The target is the head-to-tail stopper.

Target sequence: MAARHVMAEHGAVYRAVINWTEVPGKGGTPHTEYEGPYGTPGAAQGRVTFWENSLRDFETGETRATGHVEQGVVTEWTPYLPAKKPRRKGGRA

Starting minibinder sequence: MSTREELLSAVKPFAKNLRKHGMDREAVDRFEKAATEAETAIEIYRATKRFHRENPGNQDVAYFLKFVEHFLKANGFGDQLD

Folding the sequences together gives this model.
């Protein structure tokens, strides 16, 4: 198996946790998105920084996105079970 | 500030950041022009959906569409979203 997505950190993976706030003054609930996994914390941090800057108000400096990096450790591998396709018990008696 | 103006205030820094990270300038310019010329928040949403359809592999565009959808739902436009 080629080392394509989770081999870089000896089973450690990283994700960006992005909290999008709603418009100030609306009492909105934060919306959280996850990007990942990545093999390094720097890759995940880059995504946090991208969104913090992308949703920053140029004049006030306030951003509508905040975030941080989470580390995960892969402790086991399990078989991937594809979704069952729908079954129709037909009227083909 | 109106819902349209608030959405537009997010479009501009997003477009600037896409250019900084090397996305095709003409594609970003078309999106930003459409969003800037929009007369309603829903028109900005439609411009964002079109941008996403034109750039289906770009995860930044897909996530920005999610931001716009979330923002509009929070501002009472949920029934007008696809």
């Amino acid at each position: 198996m080629a080392a394509r997505h989770v081999m870089a950190e000896h089973g450690a993976v990283y994700r960006a946790v992005i909290n999008w706030t709603e418009v100030p003054g609306k009492g909105g609930t934060p919306h959280t998105e996850y990007e990942g996994p990545y093999g390094t914390p720097g890759a995940a941090q880059g995504r946090v920084t991208f969104w913090e800057n992308s949703l920053r108000d140029f004049e006030t400096g306030e951003t509508r996105a905040t975030g941080h990096v989470e580390q995960g450790v892969v402790t086991e591998w399990t078989p991937y079970l594809p979704a069952k396709k729908p079954r129709r018990k037909g009227g083909r008696a | 500030m109106s819902t349209r103006e608030e959405l537009l205030s997010a479009v501009k820094p997003f477009a600037k950041n896409l250019r900084k990270h090397g996305m095709d300038r003409e594609a970003v310019d078309r999106f930003e022009k459409a969003a800037t010329e929009a007369e309603t928040a829903i028109e900005i949403y439609r411009a964002t959906k079109r941008f996403h359809r034109e750039n289906p592999g770009n995860q930044d565009v897909a996530y920005f569409l999610k931001f716009v959808e979330h923002f509009l739902k929070a501002n009472g436009f949920g029934d007008q979203l696809d």

All structures and binding outcomes here are predictions from a modelled interface, not measurements.

Trial 1. What does Phe71Leu do? In the starting design, Phe71 on the binder's fourth helix rests against the target's Val23.

Result: Predicted affinity is essentially unchanged, and the starting design stays. Leu71 makes no lasting contact with the target, which suggests that the ring's contact with Val23 contributes little.

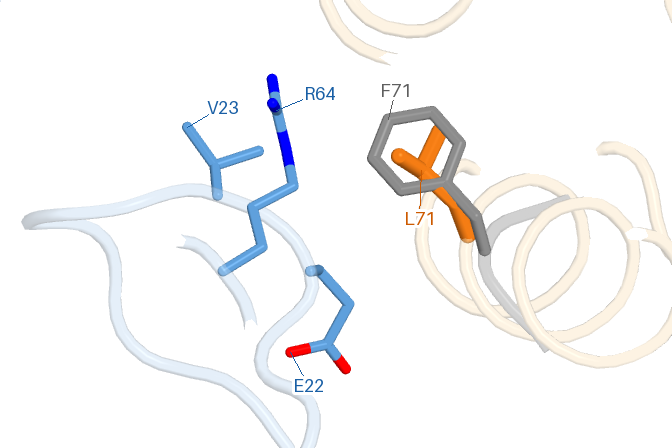
Phe71Leu is shown with the old side chain in gray, the new one in orange, and target residues Glu22, Val23 and Arg64 in blue. Throughout, dashed lines are the polar contacts of just the one model drawn; a bond that most other predictions lack is treated as absent in the text.

Trial 2. How does the binder fare with Phe64Ala? Phe64, also on the fourth helix, lies against the target's Trp51 and Leu55.

Result: Computed binding goes down, so Phe64 stays. The variant cannot be placed reliably on the target. Alanine's methyl group is probably too small to cover the two hydrophobic side chains that the ring reaches.

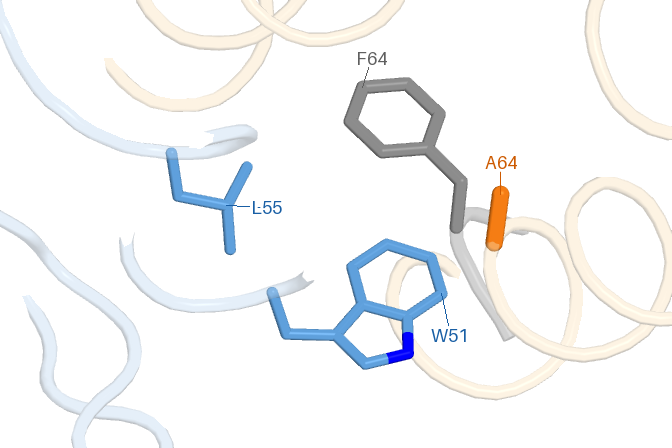
Phe64Ala is shown with target residues Trp51 and Leu55.

Trial 3. What happens when Ser9Trp, Asn17Tyr and Tyr63Asn are made together? On the binder's first helix, Ser9 hydrogen-bonds to target Arg64, while Asn17 touches target Phe50 and Ser54 and hydrogen-bonds to both. On the fourth helix, Tyr63 meets target Glu35 and Trp51 and bonds to the backbone of Tyr34.

Result: The variant is inferior by the score and is set aside. No dependable bound structure emerges. Two bulky rings in place of small polar groups may crowd the interface, but no single replacement can be blamed.

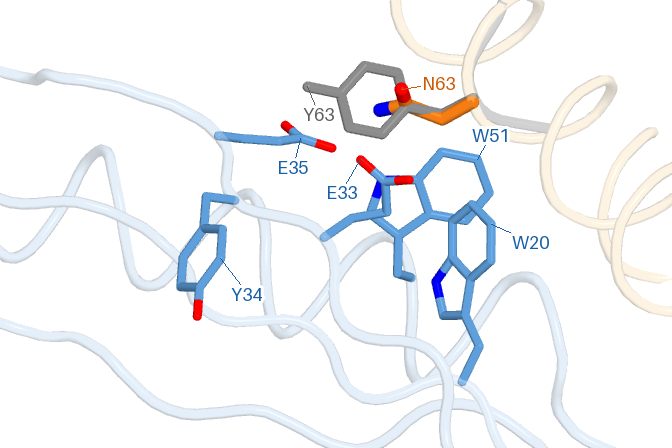
Tyr63Asn, overlaid on the earlier design's pose, is shown with target residues Trp20, Glu33, Tyr34, Glu35 and Trp51.

Trial 4. What is the effect of Phe71Trp? This enlarges the binder ring that touches target Val23.

Result: Computed binding holds about level, and the starting design is retained. Trp71 reaches the target's Arg64 as well as Val23. Since leucine, phenylalanine and tryptophan perform alike, this position appears to carry little of the interface.

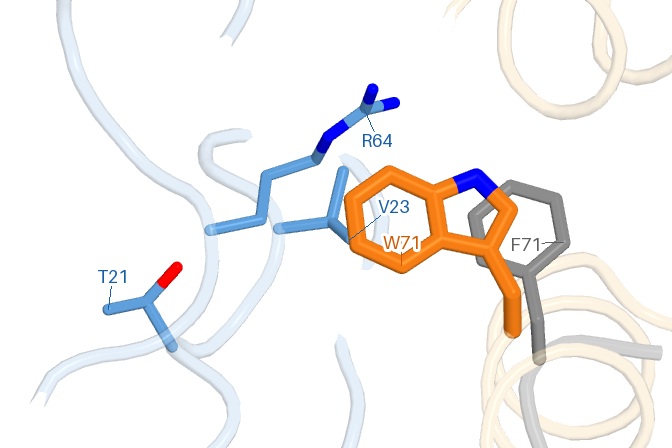
Phe71Trp is shown with target residues Thr21, Val23 and Arg64.

Trial 5. What follows from Tyr63Ile on its own? The binder's Tyr63 lies against target Glu35 and Trp51 and hydrogen-bonds to the backbone of target Tyr34.

Result: Predicted affinity rises sharply, and this becomes the best design so far. Ile63 keeps the contacts with Glu35 and Trp51 but gives up the hydrogen bond. A more compact side chain may fit beside the target's Trp51 more comfortably than the long, rigid tyrosine, by enough to outweigh the lost bond.

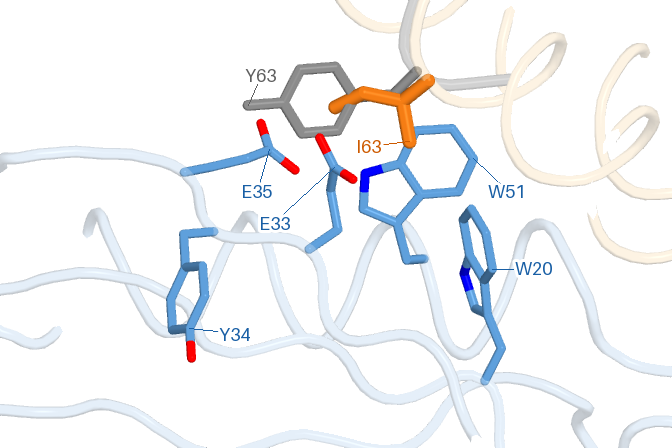
Tyr63Ile is shown with target residues Trp20, Glu33, Tyr34, Glu35 and Trp51.

Trial 6. How does the Ile63 design respond to Leu18Phe, Phe64Trp and Phe71Tyr? Leu18, on the binder's first helix, only grazes target Phe50. Phe64 sits against target Trp51 and Leu55, and Phe71 now touches target Pro24.

Result: This is expected to be a much weaker binder, and none of the replacements is kept. Its position on the target is uncertain. All three side chains grow, so crowding is plausible, though their effects cannot be separated.

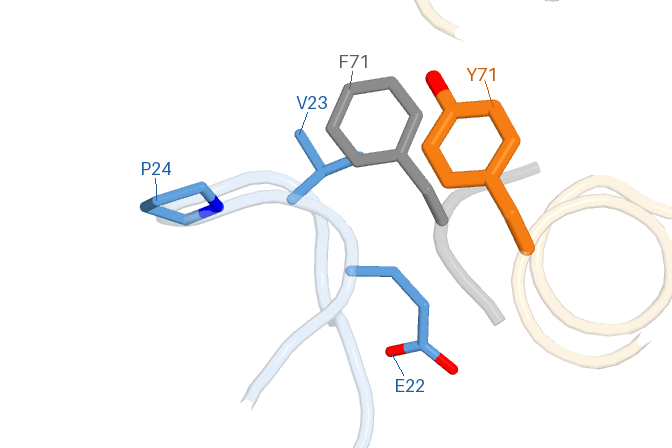
Phe71Tyr is shown with target residues Glu22, Val23 and Pro24.

Trial 7. What do Phe14Gln, Asn17Thr and Asp60Leu do in combination? Phe14, on the binder's first helix, contacts target Phe50, Trp51 and Ser54, and shares a backbone-to-backbone hydrogen bond with that serine. Binder Asn17 bonds to Ser54 and the Phe50 backbone. Asp60, on the fourth helix, forms a salt bridge with target Arg47 and touches Phe50.

Result: The predicted effect is strongly negative, and the Ile63 design stands. The modelling settles on no trustworthy complex. Removing an aromatic ring, an amide and a charge at once probably undermines the hold around target Phe50.

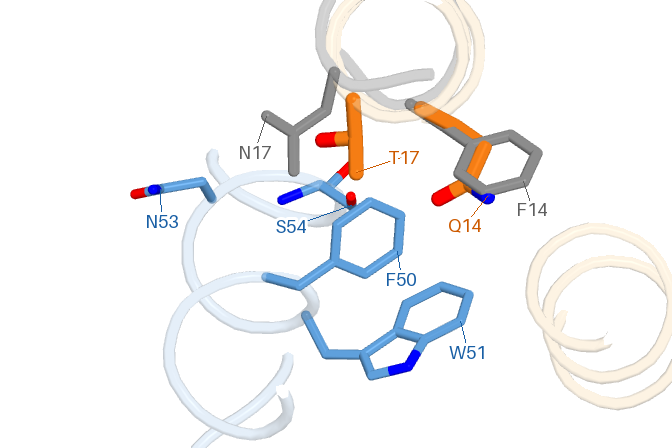
Phe14Gln and Asn17Thr, overlaid on the earlier design's pose, are shown with target residues Phe50, Trp51, Asn53 and Ser54.

Trial 8. What comes of Ala74Glu? Ala74, on the binder's fourth helix, touches target Val23.

Result: Predicted affinity falls, so alanine stays. Glu74 contacts target Gly28 and Thr29 and hydrogen-bonds to the Thr29 backbone, while binder Glu6 gains a salt bridge to target Lys26. However, the new carboxylate lies near the target's Glu22, and repulsion between them may cost more than the added contacts return.

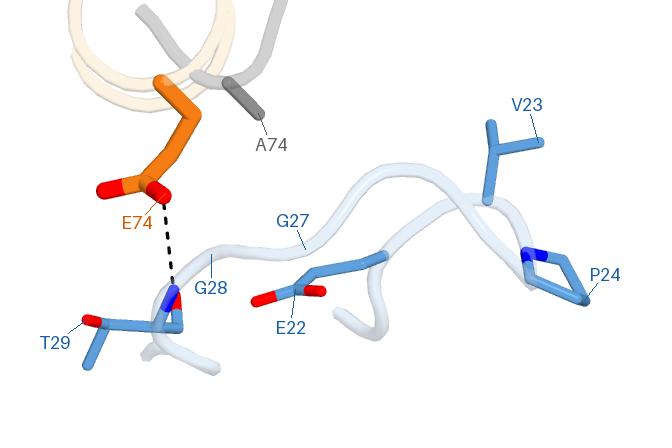
Ala74Glu is shown with target residues Glu22, Val23, Pro24, Gly27, Gly28 and Thr29.

Trial 9. How do Pro13Ser, Ile63Gln and Phe67Trp act together? Pro13, on the binder's first helix, touches target Arg56 and Phe58. On the fourth helix, Ile63 meets target Glu35 and Trp51, and Phe67 sits among target Trp20, Leu55 and Arg64.

Result: The variant is superior by the score, and all three replacements are carried forward. Ser13 hydrogen-bonds to the backbone of target Arg56. Gln63 touches target Trp20, Glu33 and Trp51 and hydrogen-bonds to Glu33. Trp67 keeps the old ring's partners, while binder Ser9 loses its bond to target Arg64. The new polar bonds or the broader ring could be responsible; this trial alone cannot say which.

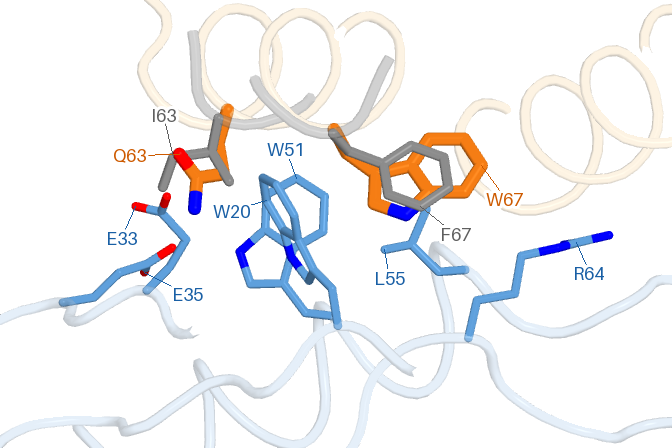
Ile63Gln and Phe67Trp are shown with target residues Trp20, Glu33, Glu35, Trp51, Leu55 and Arg64.

Trial 10. What does the reversal Trp67Phe show? In the best design so far, Trp67 contacts target Trp20, Leu55 and Arg64.

Result: Computed binding goes down, and Trp67 is retained. Phe67 touches the same partners, but binder Lys66 no longer packs closely against target Glu33. This isolates a benefit of tryptophan, whose larger ring presumably fills the site more completely.

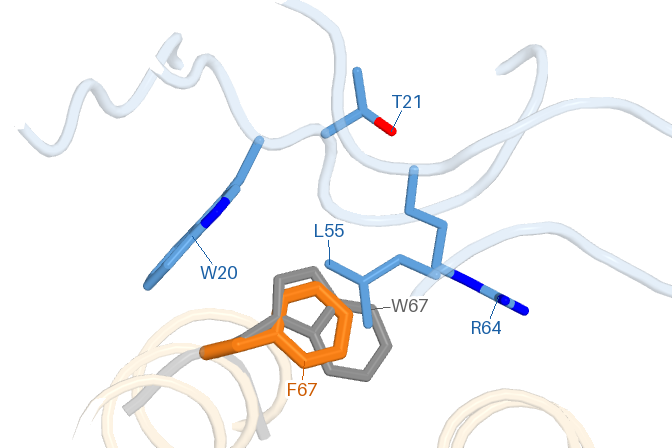
Trp67Phe is shown with target residues Trp20, Thr21, Leu55 and Arg64.

Trial 11. What happens with Asp60Leu alone? The binder's Asp60 pairs its negative charge with target Arg47 and leans on target Phe50.

Result: Predicted affinity falls steeply, so Asp60 stays. Leu60 touches both residues but cannot form the salt bridge. Elsewhere, binder Ser13 gains packing against target Ser54 as binder Asn17 loses it. The charge pair seems to be what matters here, and hydrophobic contact appears a poor substitute.

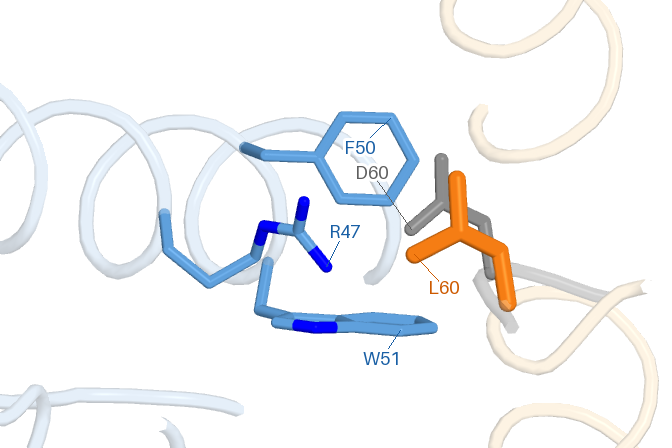
Asp60Leu is shown with target residues Arg47, Phe50 and Trp51.

Trial 12. What does the reversal Gln63Ile show? The binder's Gln63 contacts target Trp20, Glu33 and Trp51, with a hydrogen bond to Glu33.

Result: The two designs are about equal by the score, and Gln63 remains. Ile63 touches only target Trp51, and binder Asn17 loses its packing against target Ser54. Glutamine's extra contacts thus seem to bring little net benefit. Both residues are smaller than tyrosine and still reach Trp51, which may matter more than polarity.

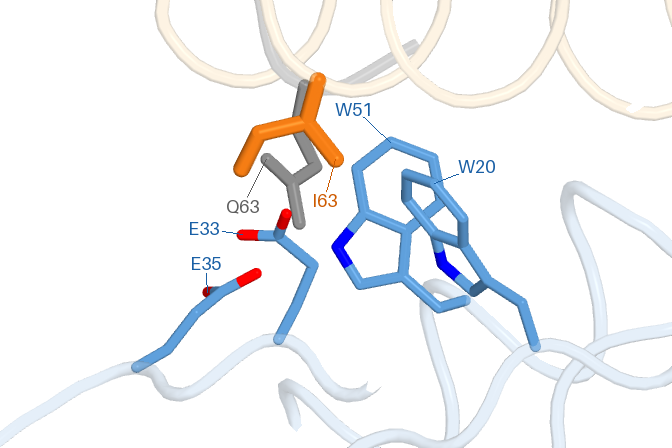
Gln63Ile is shown with target residues Trp20, Glu33, Glu35 and Trp51.

Trial 13. How does Ser13Tyr affect the design? The binder's Ser13 hydrogen-bonds to the backbone of Arg56 in a target loop.

Result: A much weaker binder is expected, and serine is kept. Tyr13 lies against target Ser54, Arg56 and Phe58, but the hydrogen bond is gone. Serine and the earlier proline are both small, so the ring's bulk may hinder a close approach to the loop, adding to the cost of the lost bond.

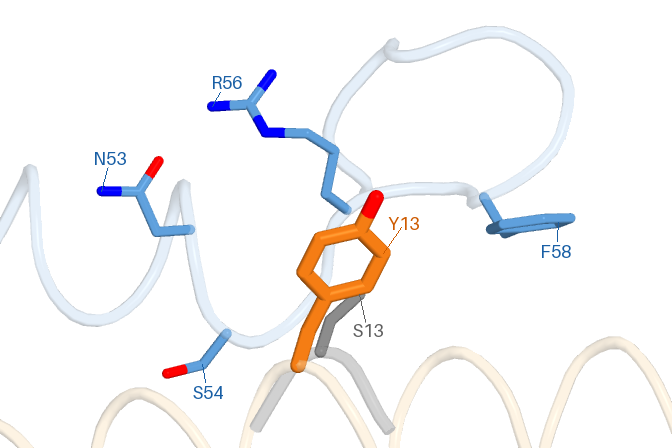
Ser13Tyr is shown with target residues Asn53, Ser54, Arg56 and Phe58.

Trial 14. What is the effect of Asn17Ala? The binder's Asn17 touches target Phe50 and Ser54, hydrogen-bonding to the serine and to the phenylalanine's backbone.

Result: Computed binding goes down a long way, so Asn17 stays. Ala17 still touches both residues but makes neither bond. Binder Asp60 also gains contact with target Trp51 and comes near the like charge of target Glu35. The amide's hydrogen bonds probably help hold the binder in register with the target helix.

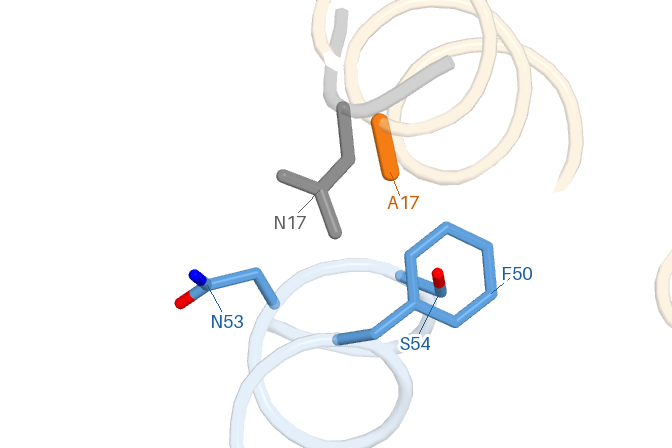
Asn17Ala is shown with target residues Phe50, Asn53 and Ser54.

Trial 15. What follows from Lys66Met? Lys66, on the binder's fourth helix, lies along target Trp20 and Glu33 and forms a salt bridge with the glutamate.

Result: The variant is far inferior by the score and is dropped. Met66 keeps only the Trp20 contact, and binder Gln63 also loses its packing against target Glu33. Methionine resembles lysine's long nonpolar stem but lacks its charged tip, which points to the salt bridge as the important feature.

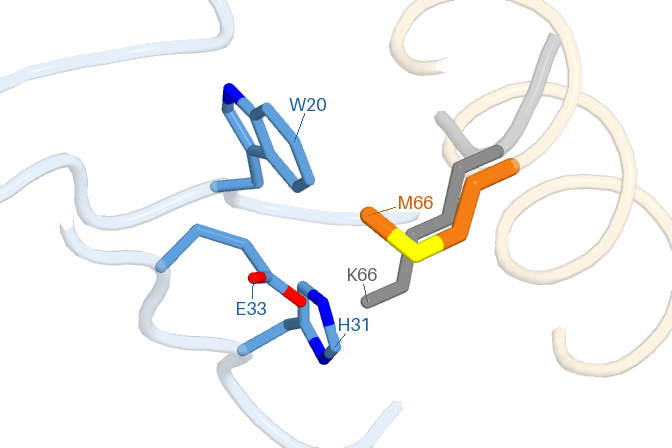
Lys66Met is shown with target residues Trp20, His31 and Glu33.

Trial 16. What does Met1Arg do? Met1 sits in a loop at the binder's amino terminus and has no persistent contact with the target.

Result: The predicted effect is positive, and the replacement is kept. Arg1 forms salt bridges with target Asp57 and Glu59, although it also approaches the positive target Arg64. Binder Ser9 gains a hydrogen bond to Asp57, while binder Asn17 loses packing against target Ser54. Attraction to the two acidic residues likely outweighs the nearby repulsion.

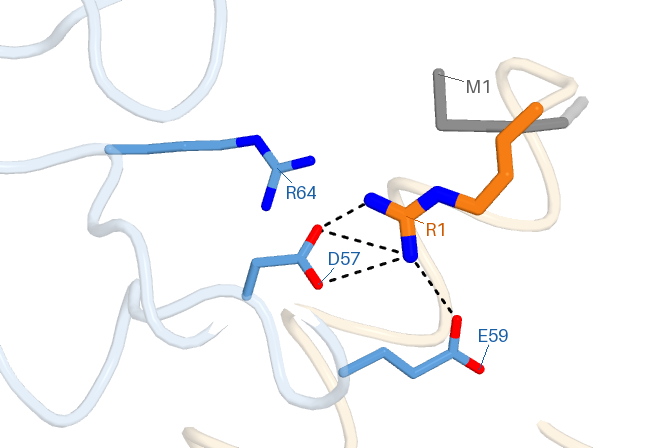
Met1Arg is shown with target residues Asp57, Glu59 and Arg64.

The best design overall is that of trial 16, which differs from the start by Met1Arg, Pro13Ser, Tyr63Gln and Phe67Trp. It is expected to be a much stronger binder than the starting design, and its interface is modelled with confidence.

Final sequence: RSTREELLSAVKSFAKNLRKHGMDREAVDRFEKAATEAETAIEIYRATKRFHRENPGNQDVAQFLKWVEHFLKANGFGDQLD

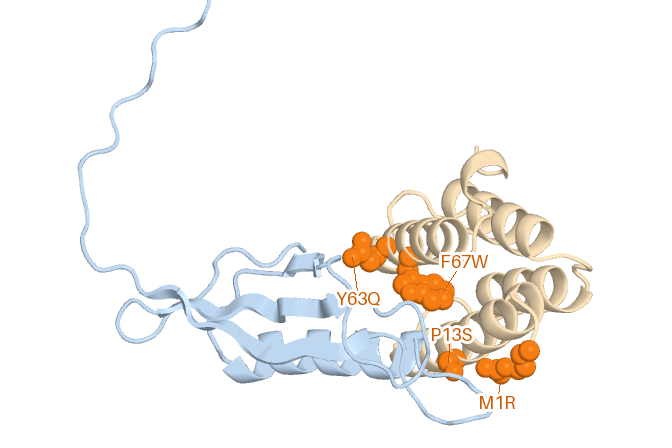
The whole final complex is shown with the target in pale blue, the binder in pale orange, and the side chains that differ from the start as orange spheres.

Against this target, the predictions favor an aromatic center bordered by well-matched polar groups. The binder's Phe14, Phe64 and Trp67 together cover the target's Trp20, Phe50, Trp51 and Leu55. Phenylalanine is preferred to alanine at position 64, and tryptophan to phenylalanine at 67. The case for Phe14 is less direct, since it is never replaced alone.

Around that center, they favor a negative charge at binder position 60 for target Arg47, a positive charge at 66 for target Glu33, and arginine at 1 for target Asp57 and Glu59. Binder position 17 is best served by asparagine, which bonds to target Ser54 and the Phe50 backbone. Binder position 13 suits a small residue such as serine, and 63 a medium-sized one, either isoleucine or glutamine. Position 71 tolerates several hydrophobic side chains.

The predictions argue against tyrosine at binder positions 13 and 63, an acidic residue at 74 near target Glu22, and nonpolar substitutes for the binder's Asn17, Asp60 or Lys66. Those substitutes still touch the target, but they give up hydrogen bonds or salt bridges, and predicted affinity falls sharply.